# An antibody Fv against the HMA domain of rice RGA5

The target was the heavy-metal-associated (HMA) domain of RGA5, a disease resistance protein from rice (Oryza sativa subsp. japonica).

Target sequence: RTKIVVKVHMPCGKSRAKAMALAASVNGVDSVEITGEDKDRLVVVGRGIDPVRLVALLREKCGLAELLMV

The starting binder was an antibody Fv: VH: QVQLQESGAGLVKPSETLSLTCGVAGGSIRYQIWSWIRQPPGKGLEWIGEIFGNIRTSYNPSLKSRVTISVDTSKSQFSLKLSSVTAADTAVYYCARDAISGGELEGLGYWGQGTLVTVSS VL: DIQMTQSPSILSASVGDRVTITCRASQSIGNELAWYQQKPGKAPTLVIYDASKLASGVPSRFSGTESGTEFTLTISSLQPDDFATYYCQQDYNDHDTFGQGTKLEIK

Modelled complex:
Amino acid sequence: RTKIVVKVHMPCGKSRAKAMALAASVNGVDSVEITGEDKDRLVVVGRGIDPVRLVALLREKCGLAELLMV
Amino acid sequence: QVQLQESGAGLVKPSETLSLTCGVAGGSIRYQIWSWIRQPPGKGLEWIGEIFGNIRTSYNPSLKSRVTISVDTSKSQFSLKLSSVTAADTAVYYCARDAISGGELEGLGYWGQGTLVTVSS
Amino acid sequence: DIQMTQSPSILSASVGDRVTITCRASQSIGNELAWYQQKPGKAPTLVIYDASKLASGVPSRFSGTESGTEFTLTISSLQPDDFATYYCQQDYNDHDTFGQGTKLEIK
Repeated sequence: RTKIVVKVHMPCGKSRAKAMALAASVNGVDSVEITGEDKDRLVVVGRGIDPVRLVALLREKCGLAELLMV
Repeated sequence: QVQLQESGAGLVKPSETLSLTCGVAGGSIRYQIWSWIRQPPGKGLEWIGEIFGNIRTSYNPSLKSRVTISVDTSKSQFSLKLSSVTAADTAVYYCARDAISGGELEGLGYWGQGTLVTVSS
Repeated sequence: DIQMTQSPSILSASVGDRVTITCRASQSIGNELAWYQQKPGKAPTLVIYDASKLASGVPSRFSGTESGTEFTLTISSLQPDDFATYYCQQDYNDHDTFGQGTKLEIK
């Protein structure tokens, strides 16, 4: 299993829900969670996840997305 | 393919609670934004509220004191309760879900057929 | 709350016409605007998302644009199937709002 952490700009509950829904649509994703004191870390767990595609989709929707951990 | 279907009583008495269920077929209800929207006869669409799993609910401020949206993942269903109804709550009620296609989070791409709920004595 | 004001309320047009429907947001919503088409007795269907992107299966004669807080839906050459009521919707914040609707009628 692979754990990926992406820092994402998600200023409200709606933007966080949208980011989670989008991340969950990526092939191989089993679960998604928001963490961090500022609720700006998207934690994605699964098998065979393409981290480049995940970050690209999040950047397209959310603007700022930064891969923190692979 | 995702399919949505509203169900519940079509006639509700004033002051009672309107209760509807949206059945979901062909998809997971996890990690999706589920919405209720209504339309009084001959009038426009009004957003009632939405739910995202067990994480977040949000309601139209004008209805917030009377509305509850919930999800039952084991039954692949989500529901609407609207308390203390009046004739003004007579409307077609729709359930809807966001759509994702080609890595794009689109708007409300999946809608139920709608169900008329009449509030009358 | 964010108010969405649509204009016109009713638009009469003929097959082949180019038509434009406008929606104005009471504050900045970025590109978080969708357009829906609704025919009588039917549920709405998504036409445009993110202000300008076509939803899956929507003909290319439909387009959307944004300028500041003003959003437009354009049908470049109106077809018989396009006579319907159109709604804009913002989902920028935690409280979605629909515009009042524009009824597109045959002239």

The site centred on a target helix running through G13, K14, A17, K18, M20, A21, L22, A24 and S25, preceded by C12 in a loop. Target D30, S31 and V32 lay on a neighbouring strand, and R53, L57 and K61 on a second helix. All structures and binding outcomes described here were computed, not measured.

Binder residues are labelled heavy or light and numbered sequentially along each chain. Each round applied substitutions to the best design so far, called the reference.

## The heavy-chain loops and the central helix

In the starting model, heavy Y31 and F52 covered a nonpolar patch around target M20. Acidic residues met the target's lysines: heavy E50 and light D96 paired with K14, light E32 and D91 with K18, and light E32 and D50 with K61.

Round 1 combined heavy F52→L with light D91→Q. Benchmarked against the reference, the variant ranked far lower for predicted binding. Heavy F52, in CDR-H2, had rested on target A17, M20 and A21, while light D91, in CDR-L3, had formed a salt bridge with target K18. The variant could not be placed reliably on the target. Losing an aromatic surface and a charge together may have been responsible, and the pair was discarded.

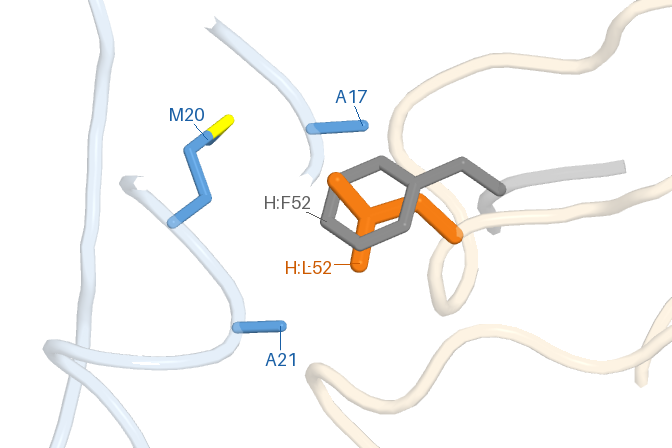
Heavy F52→L beside target A17, M20 and A21, with the old side chain in gray, the new one in orange and target residues in blue. Dashes in these pictures mark polar contacts in a single prediction; the discussion ignores those that don't recur across predictions.

Round 2 paired heavy F52→L with heavy E104→H, which appeared neutral for modelled binding and left the reference unchanged. The leucine reached only target A17. In CDR-H3, histidine replaced an unfavourable approach between heavy E104 and target E60 with a hydrogen bond, possibly offsetting the lost packing. Since leucine was tolerated here, suspicion for round 1 fell on light D91→Q, although it was never tested alone.

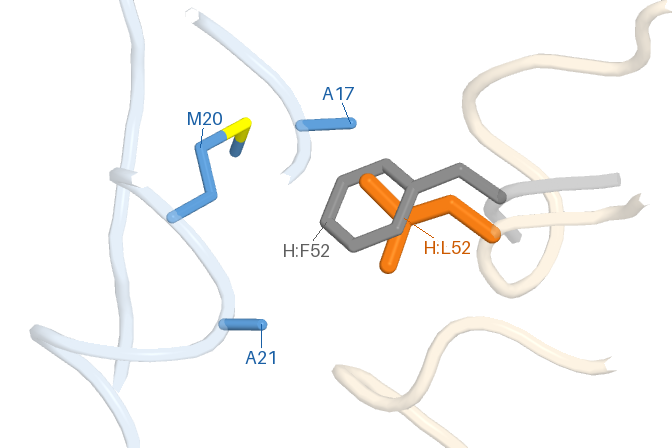
Heavy F52→L with target A17, M20 and A21.

Under heavy I33→L and heavy G103→A, in round 3, predicted binding was severely impaired. Heavy I33 had only grazed target K14, A17 and K18, and heavy G103 had lain at the fringe of target L22, R53 and L57. No dependable complex emerged, and such faint contacts did not explain the loss. Altered branching or reduced backbone freedom may have disturbed the loops.

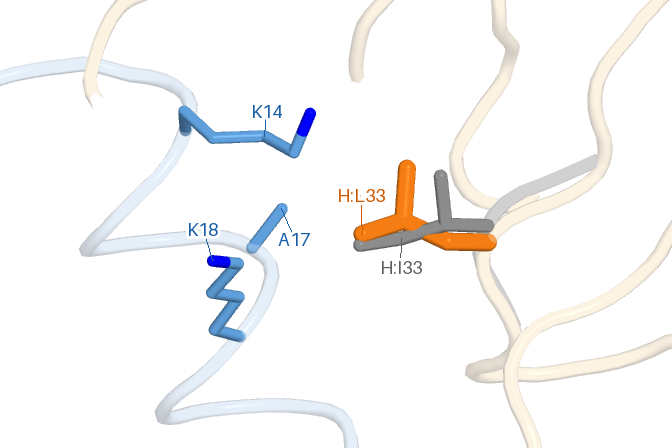
Heavy I33→L near target K14, A17 and K18.

## CDR-H1 and CDR-L1 on either side of the site

Round 4 introduced heavy Y31→L and light E32→Q, and the variant ranked below the reference for predicted binding. The tyrosine had covered target M20, A24, S31 and V32 and hydrogen-bonded to the V32 backbone. Leucine kept only the packing against A24 and V32. Glutamine exchanged salt bridges to target K18 and K61 for a hydrogen bond to K18. Either loss could have outweighed the gains elsewhere, which included a bond from heavy R30 to the target D30 backbone.

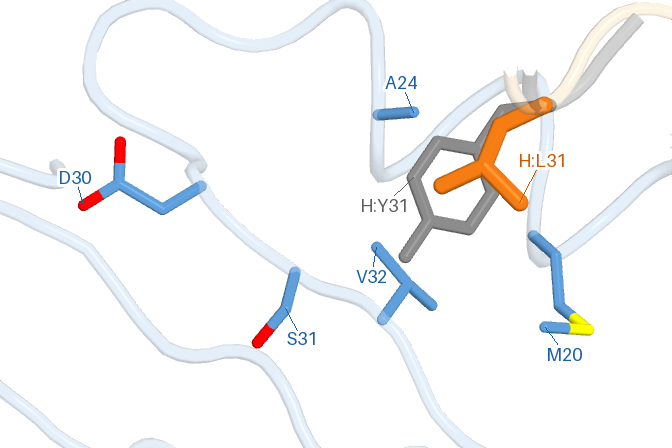
Heavy Y31→L among target M20, A24, D30, S31 and V32.

In round 5, heavy R30→E with heavy I33→Y appeared to compromise computed binding severely. Both original CDR-H1 residues had made only marginal contact, the arginine with target D30 and S31, and the variant had no trustworthy placement. Glutamate might have repelled target D30, or tyrosine might have crowded the helix. Both replacements of heavy I33 had now fared badly, though each had a companion substitution.

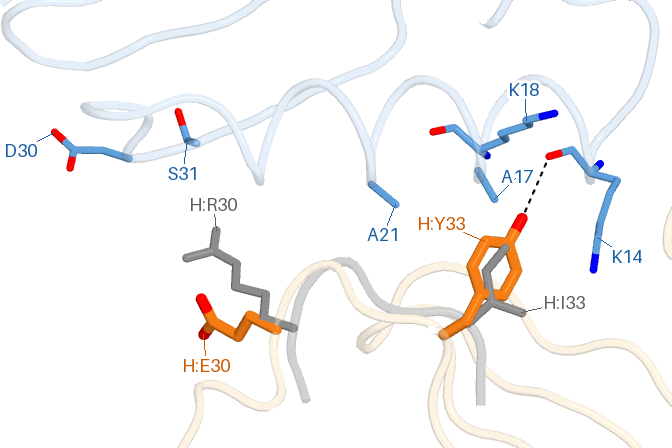
Heavy I33→Y and R30→E with target K14, A17, K18, A21, D30 and S31.

With light E32→W and light D94→H, in round 6, binding was predicted to be greatly impaired. Light E32 had bridged target K18 and K61, and light D94 had hydrogen-bonded to the target K14 backbone. The binding geometry became uncertain, plausibly because two negative charges had been withdrawn from a lysine-rich surface.

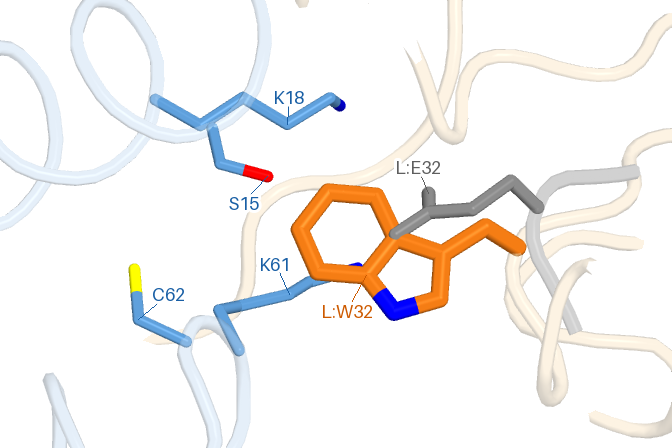
Light E32→W near target S15, K18, K61 and C62.

Round 7 joined light E32→W to heavy Y31→F. Compared with the reference, this variant ranked lower for modelled binding. Tryptophan lay against target K18 but could not replace the salt bridges. Phenylalanine touched target A24, D30 and S31 but, lacking a hydroxyl, lost the bond to the V32 backbone. As in round 4, both positions gave up polar interactions together, so their contributions could not be separated. The starting design remained the reference.

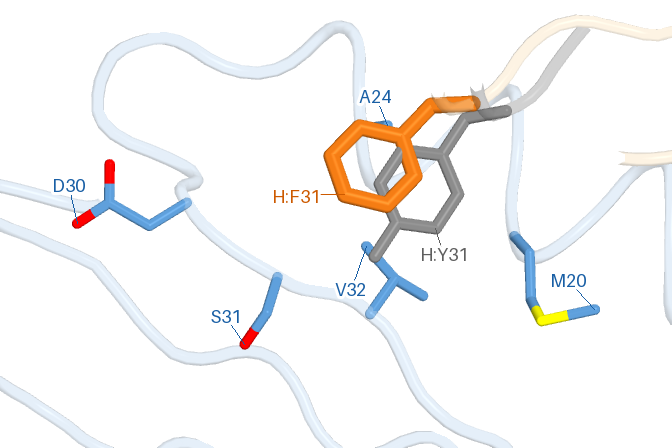
Heavy Y31→F among target M20, A24, D30, S31 and V32.

## Around target K14 and behind the contact surface

Round 8 tested heavy R56→Y alone, which appeared to boost predicted binding. In CDR-H2, arginine had lain against target G13 and K14. Tyrosine kept those contacts and extended to target A17, while heavy I33 gained packing against target K18 and heavy I100 against target A21. A neutral ring probably suited the flat surface left by glycine and alanine, and it also removed a positive charge beside a lysine. This variant became the reference.

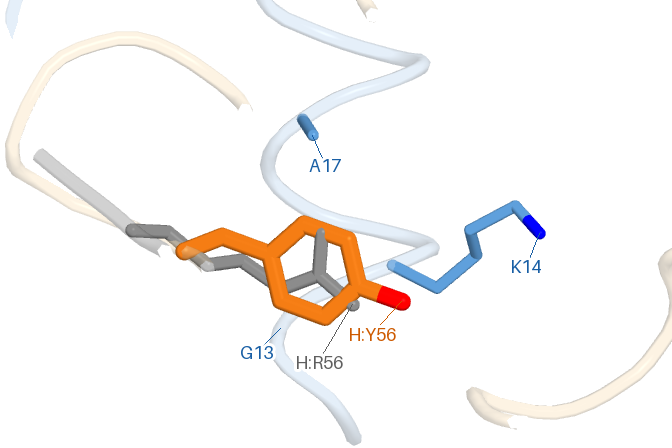
Heavy R56→Y against target G13, K14 and A17.

Under light A55→L, in round 9, computed binding was preserved. Neither side chain at this CDR-L2 position engaged the target consistently. Heavy L105 gained contact with target K61, while heavy I33, E50 and I100 each lost some packing. These shifts brought no net advantage, and the substitution was not kept.

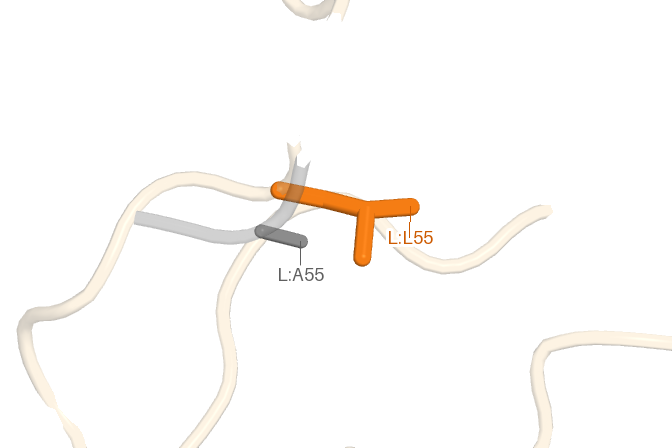
Light A55→L, with no target residue close enough to draw.

Round 10 combined heavy D98→L with light N93→S, and the variant ranked above the reference for predicted binding. Light N93 had only brushed target K14, whereas serine hydrogen-bonded to it through its own backbone. Heavy position 98, in CDR-H3, made no persistent target contact before or after. Elsewhere, heavy L105 gained packing against target K61, while target K14 lost its packing with heavy E50 and its backbone bond with light D94. The loops may have settled differently, but neither substitution could be credited alone. Both were carried forward.

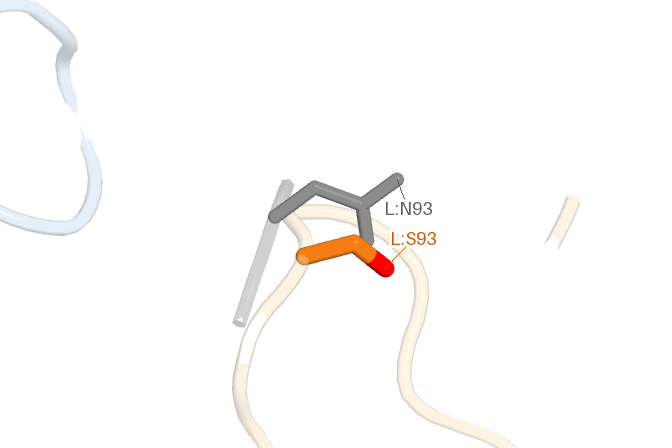
Light N93→S, with no target residue within drawing range.

In round 11, light D91→E appeared neutral for modelled binding and was not adopted. The salt bridge to target K18 disappeared, as did heavy I33's packing there, but the glutamate's backbone bonded to both target K14 and K18. That salt bridge therefore seemed dispensable when the negative charge and backbone bonding remained.

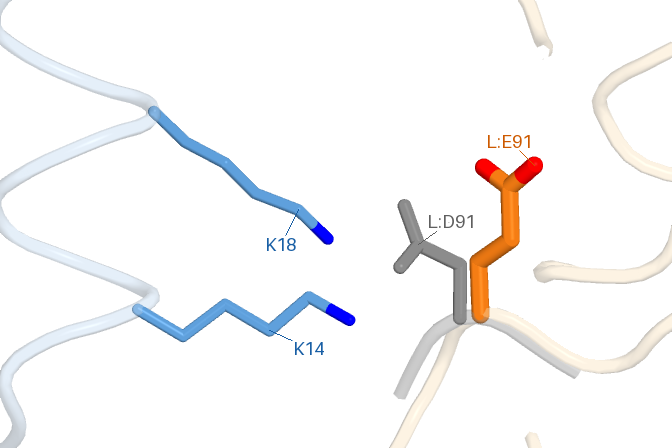
Light D91→E beside target K14 and K18.

Predicted binding was preserved under heavy E106→L and light A55→L in round 12. Neither position held a lasting contact with the target in either form, although light D94 regained its bond to the target K14 backbone. Extra hydrophobic bulk away from the contact surface apparently offered little, and the reference stood.

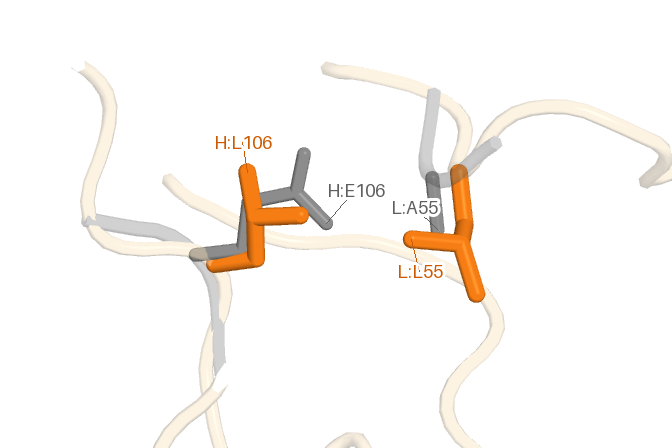
Heavy E106→L and light A55→L, with no target residue near enough to show.

Round 13 introduced heavy R30→Y and heavy Y56→D. Benchmarked against the reference, the variant ranked far lower for computed binding. Heavy position 30 lost only a glancing contact with target D30. At heavy position 56, however, packing across target G13, K14 and A17 dwindled to faint contact with G13 and R16, and light S93 lost its bond to target K14. Read alongside round 8, this suggested that covering the helix mattered more here than offering the lysine an opposite charge, although the aspartate was not tested alone.

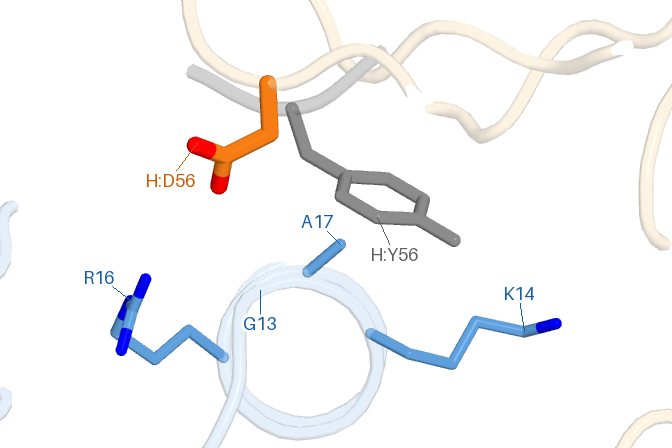
Heavy Y56→D near target G13, K14, R16 and A17.

## The rim and the second helix

In round 14, heavy Q32→H with light S52→T appeared to boost predicted binding slightly. These positions, in CDR-H1 and CDR-L2, had no stable target contacts before or after, and heavy I33 lost its packing against target K18. The contacts did not explain the small gain. Both substitutions entered the reference.

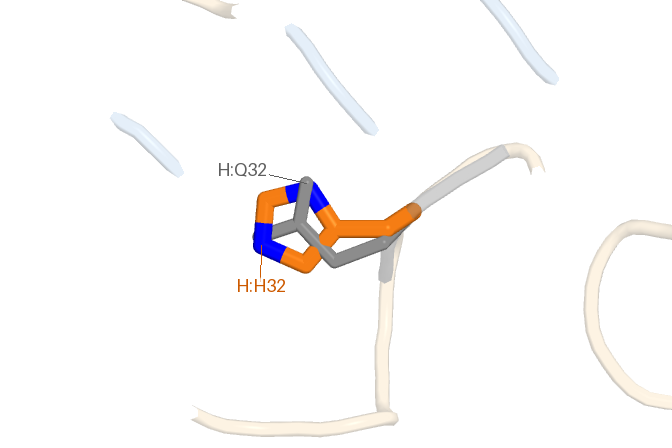
Heavy Q32→H, with no target residue close enough to draw.

Under heavy G103→V, in round 15, modelled binding was impaired. Glycine had skirted target L22, R53 and L57, whereas valine packed against L57. Heavy I100 and L105 also gained contacts with target S25 and L22, respectively, but heavy E104 came close to the like-charged target E60. That repulsion, or strain in a loop suited to glycine, may have outweighed the added packing. A preference for glycine would also fit round 3, and glycine was retained.

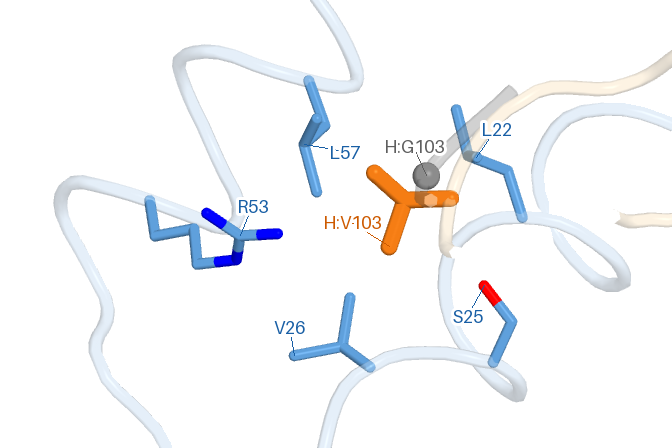
Heavy G103→V among target L22, S25, V26, R53 and L57.

Round 16 paired heavy H32→Y with light S93→D. The variant ranked about equally with the reference for predicted binding and was not kept. Heavy position 32 still had no regular target partner, and light D93 maintained the backbone bond to target K14. Light D91 traded its backbone bond to that lysine for a salt bridge, while heavy E104 again approached target E60, changes that may have cancelled out.

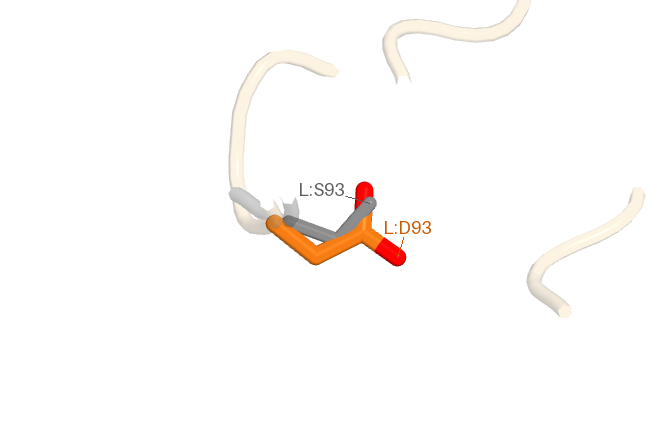
Light S93→D, with no target residue within drawing range.

In round 17, heavy N54→D with light S93→N appeared neutral for computed binding, and the reference stayed. Heavy position 54 remained without a consistent contact. Salt bridges formed between light D50 and target K61 and between light K53 and target E60, but heavy E104 neared that same glutamate and light D91 lost its backbone bond to target K14. The restored light N93 kept its own backbone bond to K14, so the bond first seen in round 10 did not require serine.

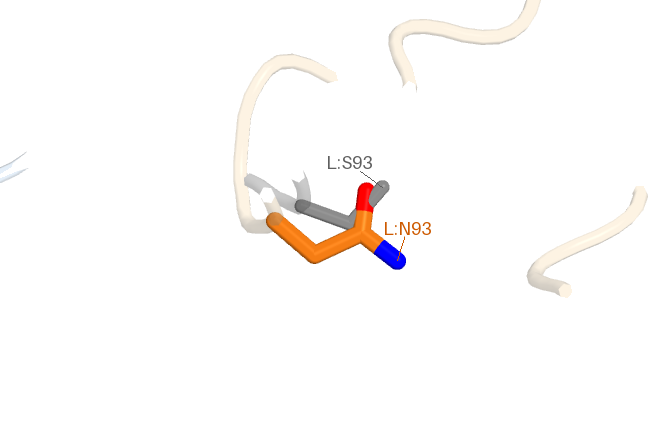
Light S93→N, with no target residue near enough to show.

## The whole interface

The best design was the reference established in round 14, carrying heavy Q32→H, R56→Y and D98→L with light S52→T and N93→S. It ranked far above the starting design for predicted binding, and its interface was modelled with confidence.

Final sequence: VH: QVQLQESGAGLVKPSETLSLTCGVAGGSIRYHIWSWIRQPPGKGLEWIGEIFGNIYTSYNPSLKSRVTISVDTSKSQFSLKLSSVTAADTAVYYCARLAISGGELEGLGYWGQGTLVTVSS VL: DIQMTQSPSILSASVGDRVTITCRASQSIGNELAWYQQKPGKAPTLVIYDATKLASGVPSRFSGTESGTEFTLTISSLQPDDFATYYCQQDYSDHDTFGQGTKLEIK

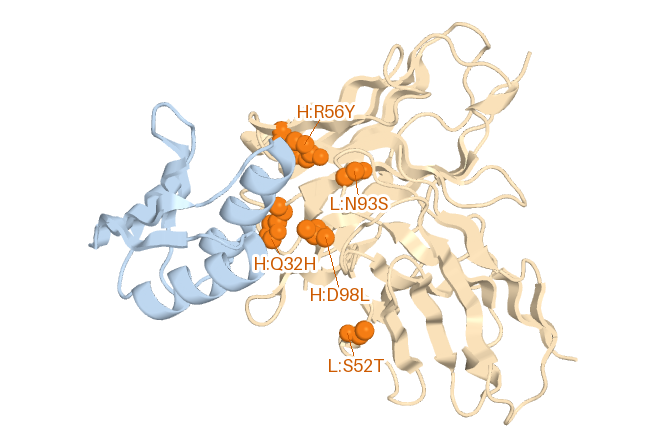
The final complex, with the target in pale blue, the binder in pale orange and side chains that differ from the start as orange spheres.

The predictions favoured aromatic and aliphatic cover along the target's central helix. The clearest case was heavy Y56 over target G13, K14 and A17, the only gain traced to a single substitution. Heavy F52 covered target A17, M20 and A21, supported by heavy I33, I55 and I100, although leucine was tolerated in its place in one pairing. Heavy Y31 supplied a ring against target A24 and a hydrogen bond to the V32 backbone, while heavy L105 lay against target K18 and K61.

Around the lysines, the predictions favoured acidic side chains: heavy E50 and light D96 for target K14, light E32 for target K18 and K61, and light D91 for target K18, with glutamate also accepted at that position. Light position 93 bonded through its backbone and accommodated serine, aspartate or asparagine.

The predictions disfavoured valine in place of heavy G103, despite its added contacts. On the less direct evidence of paired substitutions, they also argued against removing the light-chain acids near the lysines, replacing heavy Y31 or I33, and putting a short acidic side chain at heavy position 56.